Minibinder variants against an Hpt domain

The target is an Hpt domain from Phascolarctobacterium.

Target sequence: MDKFVQTELEGAGVNVEETLRRFMNNEMLMIKFLRKFVDDENMNKLRTLIADKHYNEVLPVAHTLKGISGNLGLIKLYEIFSRMCQDCRNDQYEDLDGLFAQAEANYSKVVEAIKKI

Starting binder sequence: GKEERKAQIEQIAQILARGFMAEVVKEIPEEIKKNDKEKYREMLEKQFEKDIKWHIDDFIKGDENYDDDFIKKLKKEIEKIGKKLIKEALAQ

All structures and binding effects described here are computed predictions rather than measurements.

The first trial is Trp54Asp, in helix 3 of the binder, and the modelled interface deteriorates sharply. The tryptophan rests against target His63, whereas the aspartate variant cannot be placed on the target with confidence. A small charged group is probably a poor substitute for the broad indole surface. The starting sequence remains the working design, the one each edit is made on and compared with.

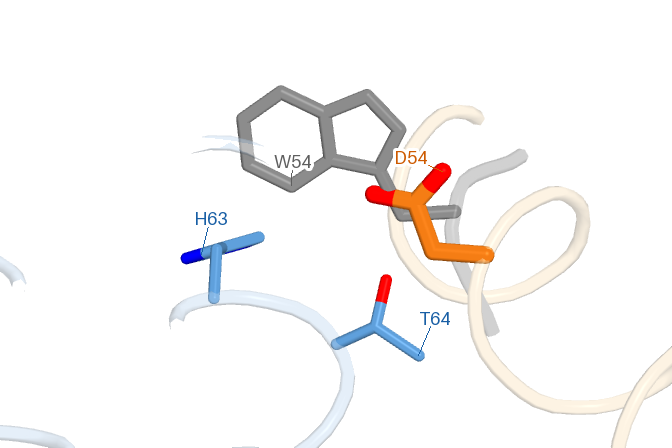
Trp54Asp beside target His63 and Thr64, with the old side chain in gray, the new one in orange and target residues in blue. The close-ups each come from a single predicted structure, whose polar contacts are dashed; only those that persist from model to model count as bonds in the text.

Phe59His, also in helix 3, comes out far behind in the prediction. The phenylalanine lies among target Phe33, Lys36, Phe37, Asp40 and Ile68, with a backbone hydrogen bond to Lys36. Histidine gives no reliable binding mode, which suggests that its smaller, more polar ring does not suit this largely hydrophobic patch. The edit is dropped.

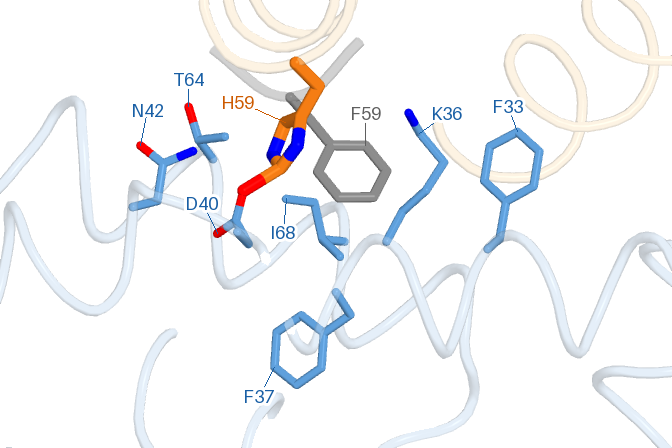
Phe59His with target residues including Phe33, Lys36, Phe37 and Ile68.

With Phe20Tyr, in helix 1, the modelled interface deteriorates, and the edit is not kept. The phenylalanine only grazes target Gly67 and Asn71, yet adding a hydroxyl leaves the binder's placement uncertain. There may be too little room here for a longer side chain with a polar tip.

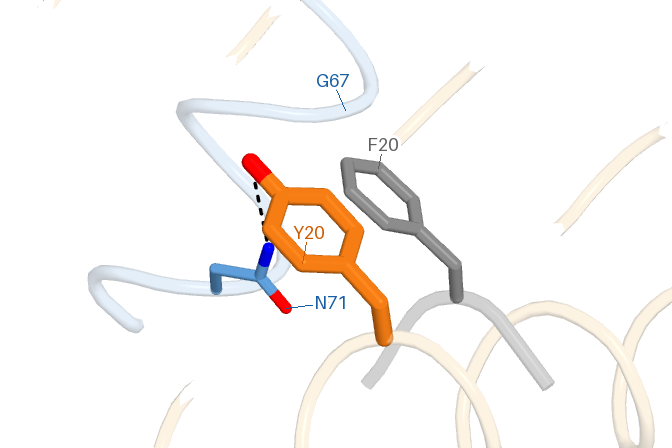
Phe20Tyr near target Gly67 and Asn71.

Asp58Ile, in helix 3, comes out far ahead in the prediction. The aspartate touches and hydrogen-bonds to target Thr64 and has a backbone hydrogen bond to target Asn42. Isoleucine instead sits against target Asp40 and Ile68. The likely benefit is that a nonpolar side chain covers Ile68 while a negative charge is removed from the neighbourhood of Asp40.

Other contacts shift with it. Binder Glu27 gains a hydrogen bond to target His63 as binder Asp51 loses its own. Binder Phe59 reaches target Leu72, giving up target Phe37 and the backbone bond to target Lys36. Asp58Ile becomes part of the working design.

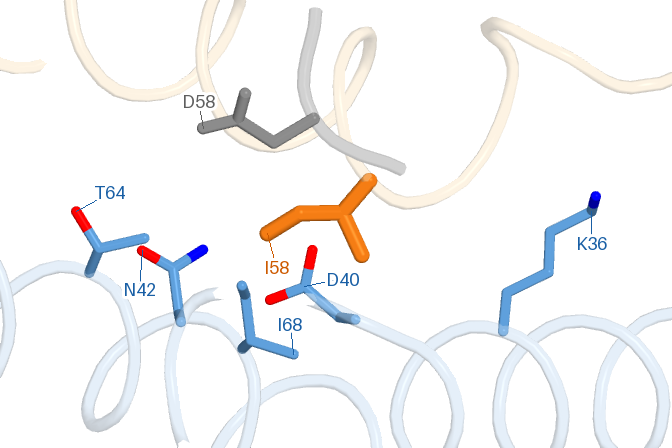
Asp58Ile, with the old binder laid onto the new pose, among target Lys36, Asp40, Asn42, Thr64 and Ile68.

Glu27Asp, in helix 1, leaves the prediction about level. The glutamate hydrogen-bonds to target His63 and forms salt bridges with target Lys66 and Arg89. The shorter aspartate keeps His63 and Lys66, so the link to Arg89 appears dispensable. The working design retains Glu27.

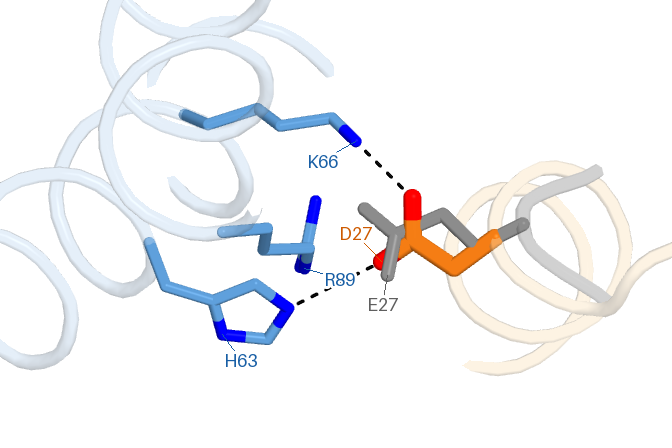
Glu27Asp with target His63, Lys66 and Arg89.

The modelled interface deteriorates greatly with Ile15Met, in helix 1. Isoleucine nestles against target Phe23 and Met24, while the methionine variant finds no convincing position on the target. Both side chains are hydrophobic, so the compact, branched shape of isoleucine may be what matters. It stays in place.

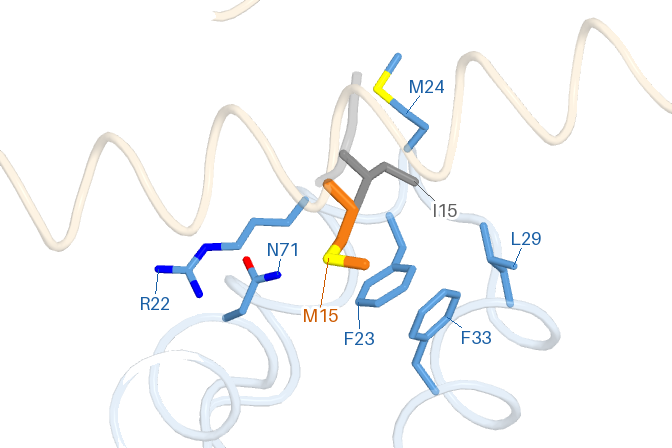
Ile15Met with target residues including Phe23, Met24, Leu29 and Phe33.

Asp36Asn, in a binder loop, makes no appreciable difference to the prediction. Neither residue has a lasting contact with the target, which is consistent with the charge here mattering little to the interface. The edit is not carried forward.

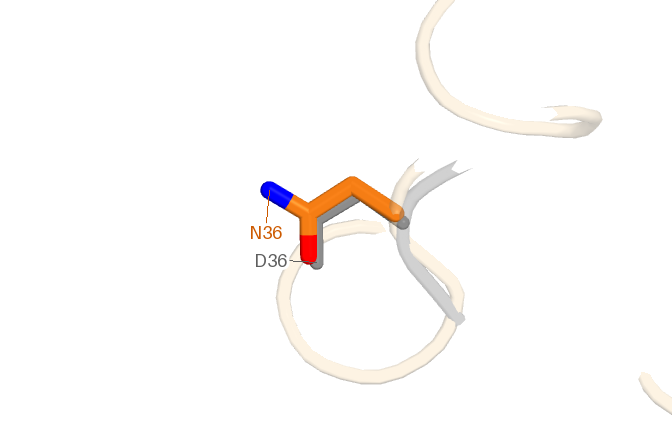
Asp36Asn, with no target residue close enough to be drawn.

The trial of Glu23Ile, in helix 1, comes out roughly even with the working design. Glutamate leans on target Tyr78 and hydrogen-bonds to it. Isoleucine meets target Gly70 instead, and binder Glu27 loses its hydrogen bond to target His63. The new nonpolar contact may offset the lost polar ones, but with no net gain the binder keeps Glu23.

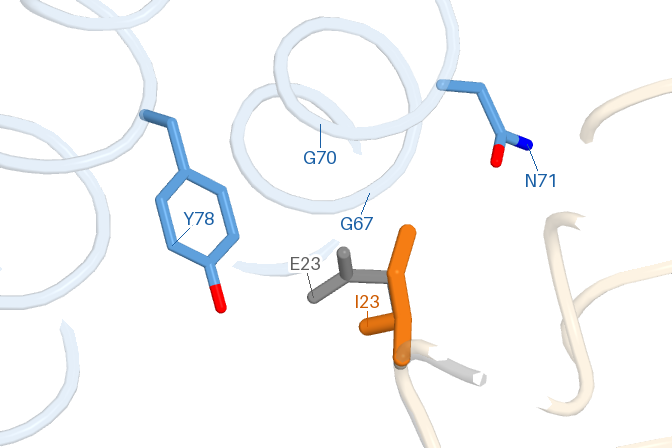
Glu23Ile near target Gly67, Gly70, Asn71 and Tyr78.

Asp63Ala, in the loop after helix 3, falls far behind in the prediction and is set aside. The aspartate forms salt bridges with target Lys32 and Lys36 and also lies along Lys36. Alanine cannot pair with either lysine, and no dependable complex is predicted. This charge pairing seems to anchor the loop to the target.

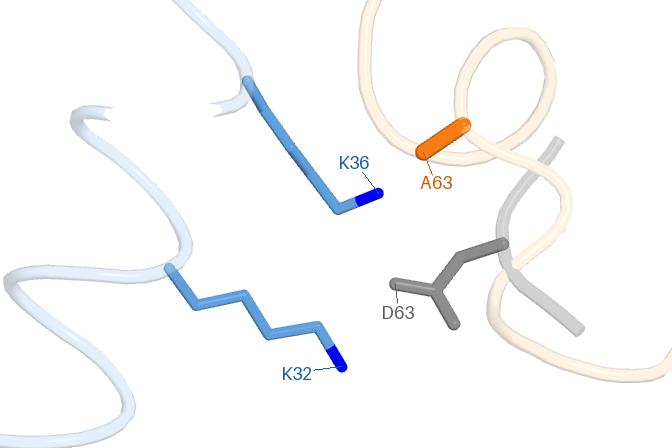
Asp63Ala, with the variant laid onto the earlier design's pose, beside target Lys32 and Lys36.

In the same loop, Tyr66Glu makes the modelled interface deteriorate severely. Tyrosine both rests on target Lys32 and hydrogen-bonds to it. Glutamate could in principle pair with a lysine, but this variant has no well-defined docking. Opposite charge apparently cannot replace a ring lying against the lysine side chain, and binder Tyr66 is retained.

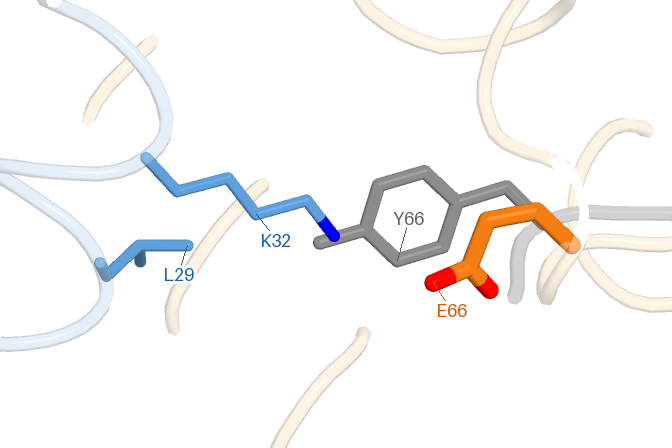
Tyr66Glu with target Leu29 and Lys32.

Ile15Gly comes out far behind in the prediction. It removes the side chain that meets target Phe23 and Met24, and the binder is no longer placed reliably. Glycine may also loosen helix 1. Taken with the methionine result, this points to a site that needs to be filled by a side chain of suitable shape, so the isoleucine stays.

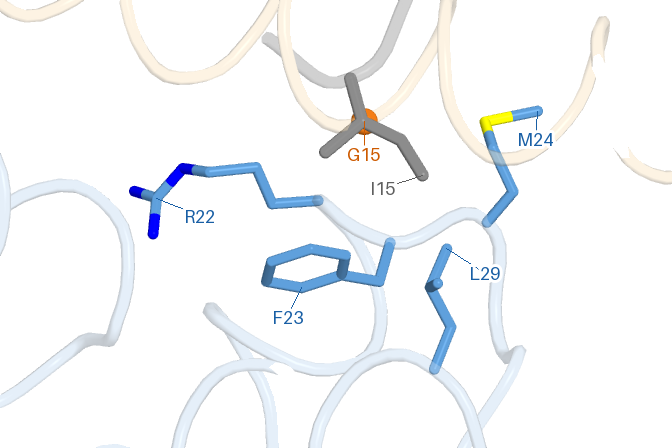
Ile15Gly near target Arg22, Phe23, Met24 and Leu29.

With Phe59Leu, the modelled interface deteriorates. In the working design the phenylalanine spans target Phe33, Ile68 and Leu72, but leucine reaches only Phe33. The hydrogen bond from binder Glu27 to target His63 also disappears. Since neither leucine nor histidine matches phenylalanine, the patch seems to prefer a ring that is both large and nonpolar. The edit is discarded.

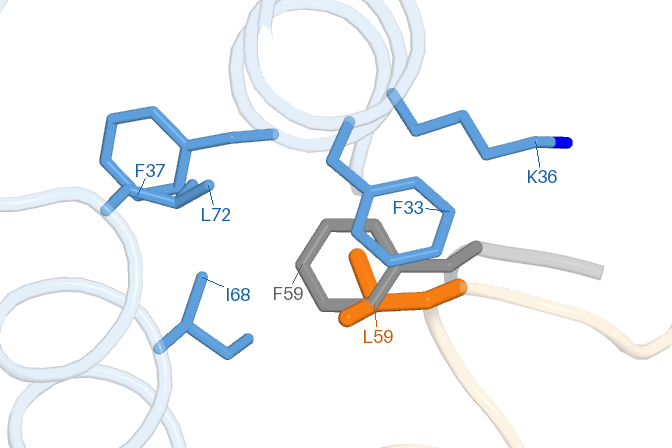
Phe59Leu among target Phe33, Lys36, Phe37, Ile68 and Leu72.

Glu27Ile puts the design far behind in the prediction and is not adopted. Isoleucine can supply neither the glutamate's hydrogen bond to target His63 nor its salt bridges to target Lys66 and Arg89, and the arrangement of the complex becomes uncertain. Because aspartate is tolerated here, the carboxylate probably matters more than the length of the side chain.

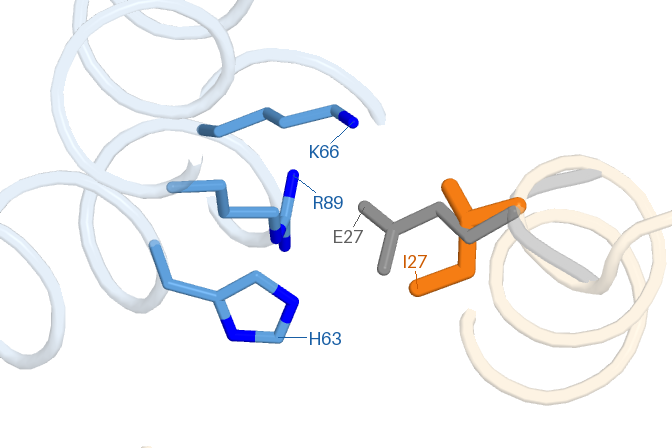
Glu27Ile, with the variant laid onto the earlier design's pose, beside target His63, Lys66 and Arg89.

Ile58Arg causes a large deterioration in the modelled interface. Isoleucine contacts target Asp40 and Ile68, and although arginine might be expected to pair with Asp40, no trustworthy binding mode emerges. Both charged residues tried here trail isoleucine by a wide margin, suggesting that the position favors nonpolar packing. The working design keeps Ile58.

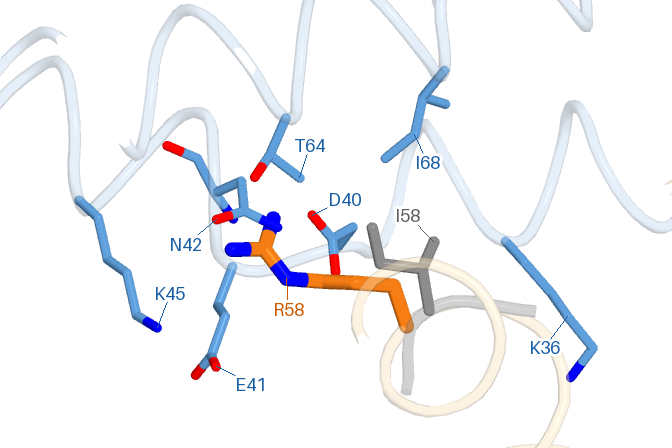
Ile58Arg, with the variant laid onto the earlier design's pose, among target residues including Asp40, Glu41, Thr64 and Ile68.

After Gln47Phe, in helix 3, the prediction is essentially unchanged. Glutamine touches target His63, while phenylalanine makes no consistent contact. Elsewhere, binder Lys26 comes close to the like-charged target Arg22, and binder Glu23 stops resting against target Tyr78. The glutamine's contact appears to contribute little, and the edit is left out.

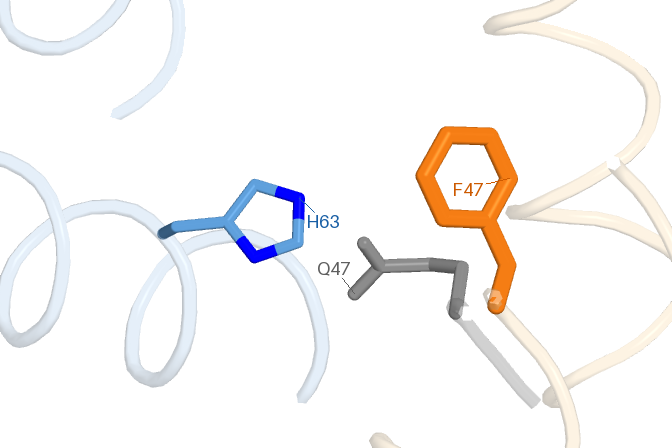
Gln47Phe beside target His63.

Gly19Gln, in helix 1, comes out far behind in the prediction. The glycine makes only glancing contact with target Asn71, and with glutamine the binder has no settled position. Helix 1 probably passes too close to the target here to accommodate a long side chain, so a residue with little contact can still be hard to replace. The glycine remains.

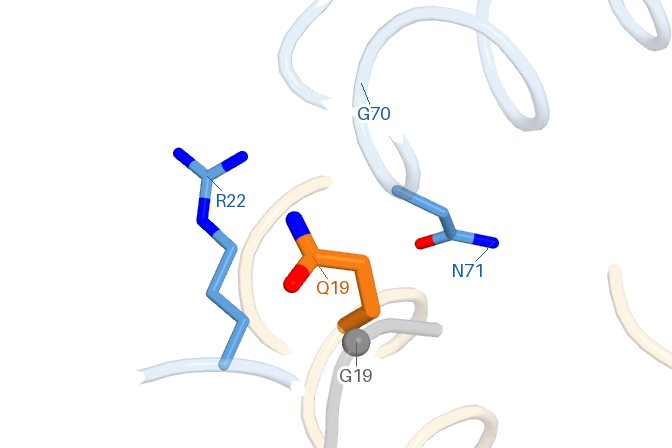
Gly19Gln near target Arg22, Gly70 and Asn71.

The modelled interface deteriorates with Gln11Thr, earlier in helix 1. Glutamine lies against Asn26, in a target loop, and hydrogen-bonds to it. Threonine merely brushes target Met24 and Leu29. Although it is also polar, it is presumably too short to reach the same partner, and the edit is dropped.

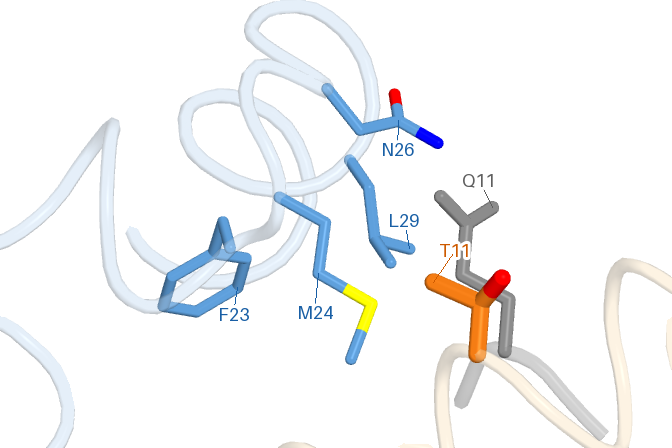
Gln11Thr with target Phe23, Met24, Asn26 and Leu29.

Ala22Arg, in helix 1, comes out ahead in the prediction. Alanine has no persistent contact with the target, whereas the new arginine lies against the target's own Arg22, and binder Glu27 gains packing against target His63. Bringing positive charges together would normally carry a cost. Arginines can stack, however, and the added contact surface may outweigh the repulsion, though the contacts alone do not settle this. Ala22Arg joins Asp58Ile in the working design.

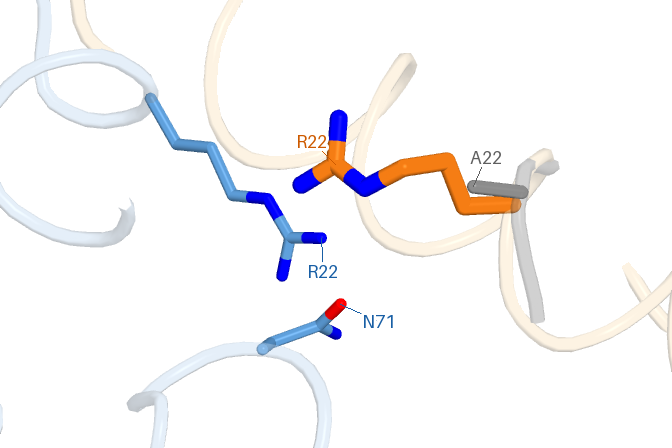
Binder edit Ala22Arg beside target Arg22 and Asn71.

With Phe20Val, the modelled interface improves, and the edit is kept. Valine, like phenylalanine, only skims target Asn71, so its own contacts do not explain the gain. Elsewhere, binder Trp54 now reaches target Gly67, while binder Glu27 loses its packing against target His63 but keeps the hydrogen bond. A smaller side chain may let neighbouring residues settle more closely onto the target, which would also fit the poorer result with tyrosine.

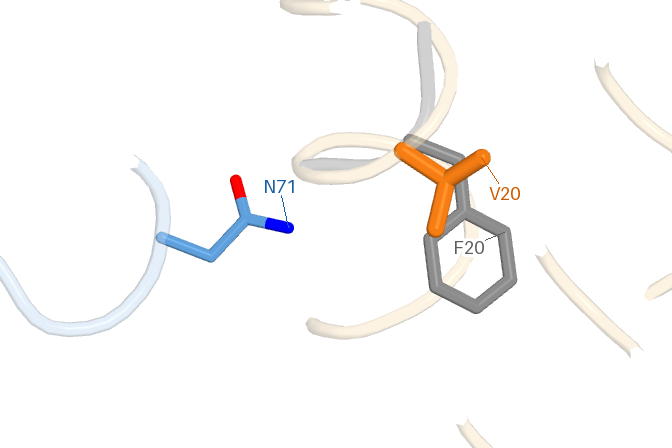
Phe20Val near target Asn71.

The best design of the series combines Phe20Val, Ala22Arg and Asp58Ile. It comes out far ahead of the starting binder in the prediction, and its interface is modelled with confidence.

Final binder sequence: GKEERKAQIEQIAQILARGVMREVVKEIPEEIKKNDKEKYREMLEKQFEKDIKWHIDIFIKGDENYDDDFIKKLKKEIEKIGKKLIKEALAQ

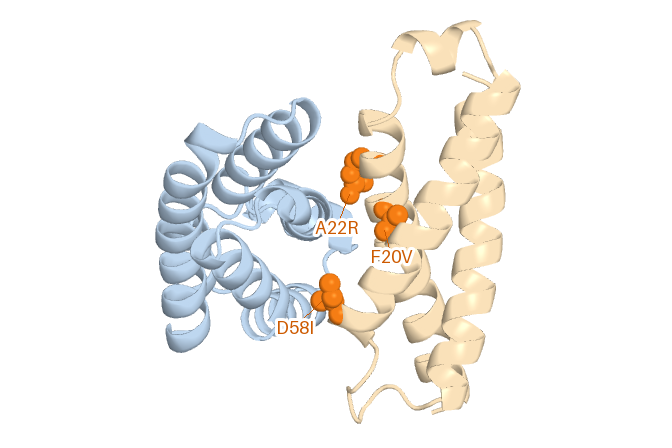
The whole final complex, with the target in pale blue, the binder in pale orange and the side chains that differ from the start as orange spheres.

Against this target, the predictions favor a hydrophobic centre on binder helix 3. Binder Phe59 supplies a large nonpolar ring for target Phe33, Lys36, Ile68 and Leu72. Binder Ile58 sets an uncharged, branched side chain against target Asp40 and Ile68, and binder Trp54 spreads over target Thr64, Gly67 and Ile68. On helix 1, binder Ile15 suits target Phe23 and Met24 far better than either methionine or glycine.

Around this centre, the predictions favor acidic residues facing the target's lysines: glutamate or aspartate at binder position 27 for target Lys66 and nearby His63, and aspartate at binder position 63 for target Lys32 and Lys36. They also favor binder Tyr66 against target Lys32, binder Gln11 reaching target Asn26, and arginine over alanine at binder position 22.

The changes to avoid in the binder, on the same evidence, are a charge at position 58, a small acid in place of Trp54 or Tyr66, a smaller or more polar residue at 59, and loss of the acid at 27 or 63. Where helix 1 passes target Asn71, the predictions favor little bulk, with glycine at binder position 19 and valine rather than an aromatic ring at 20.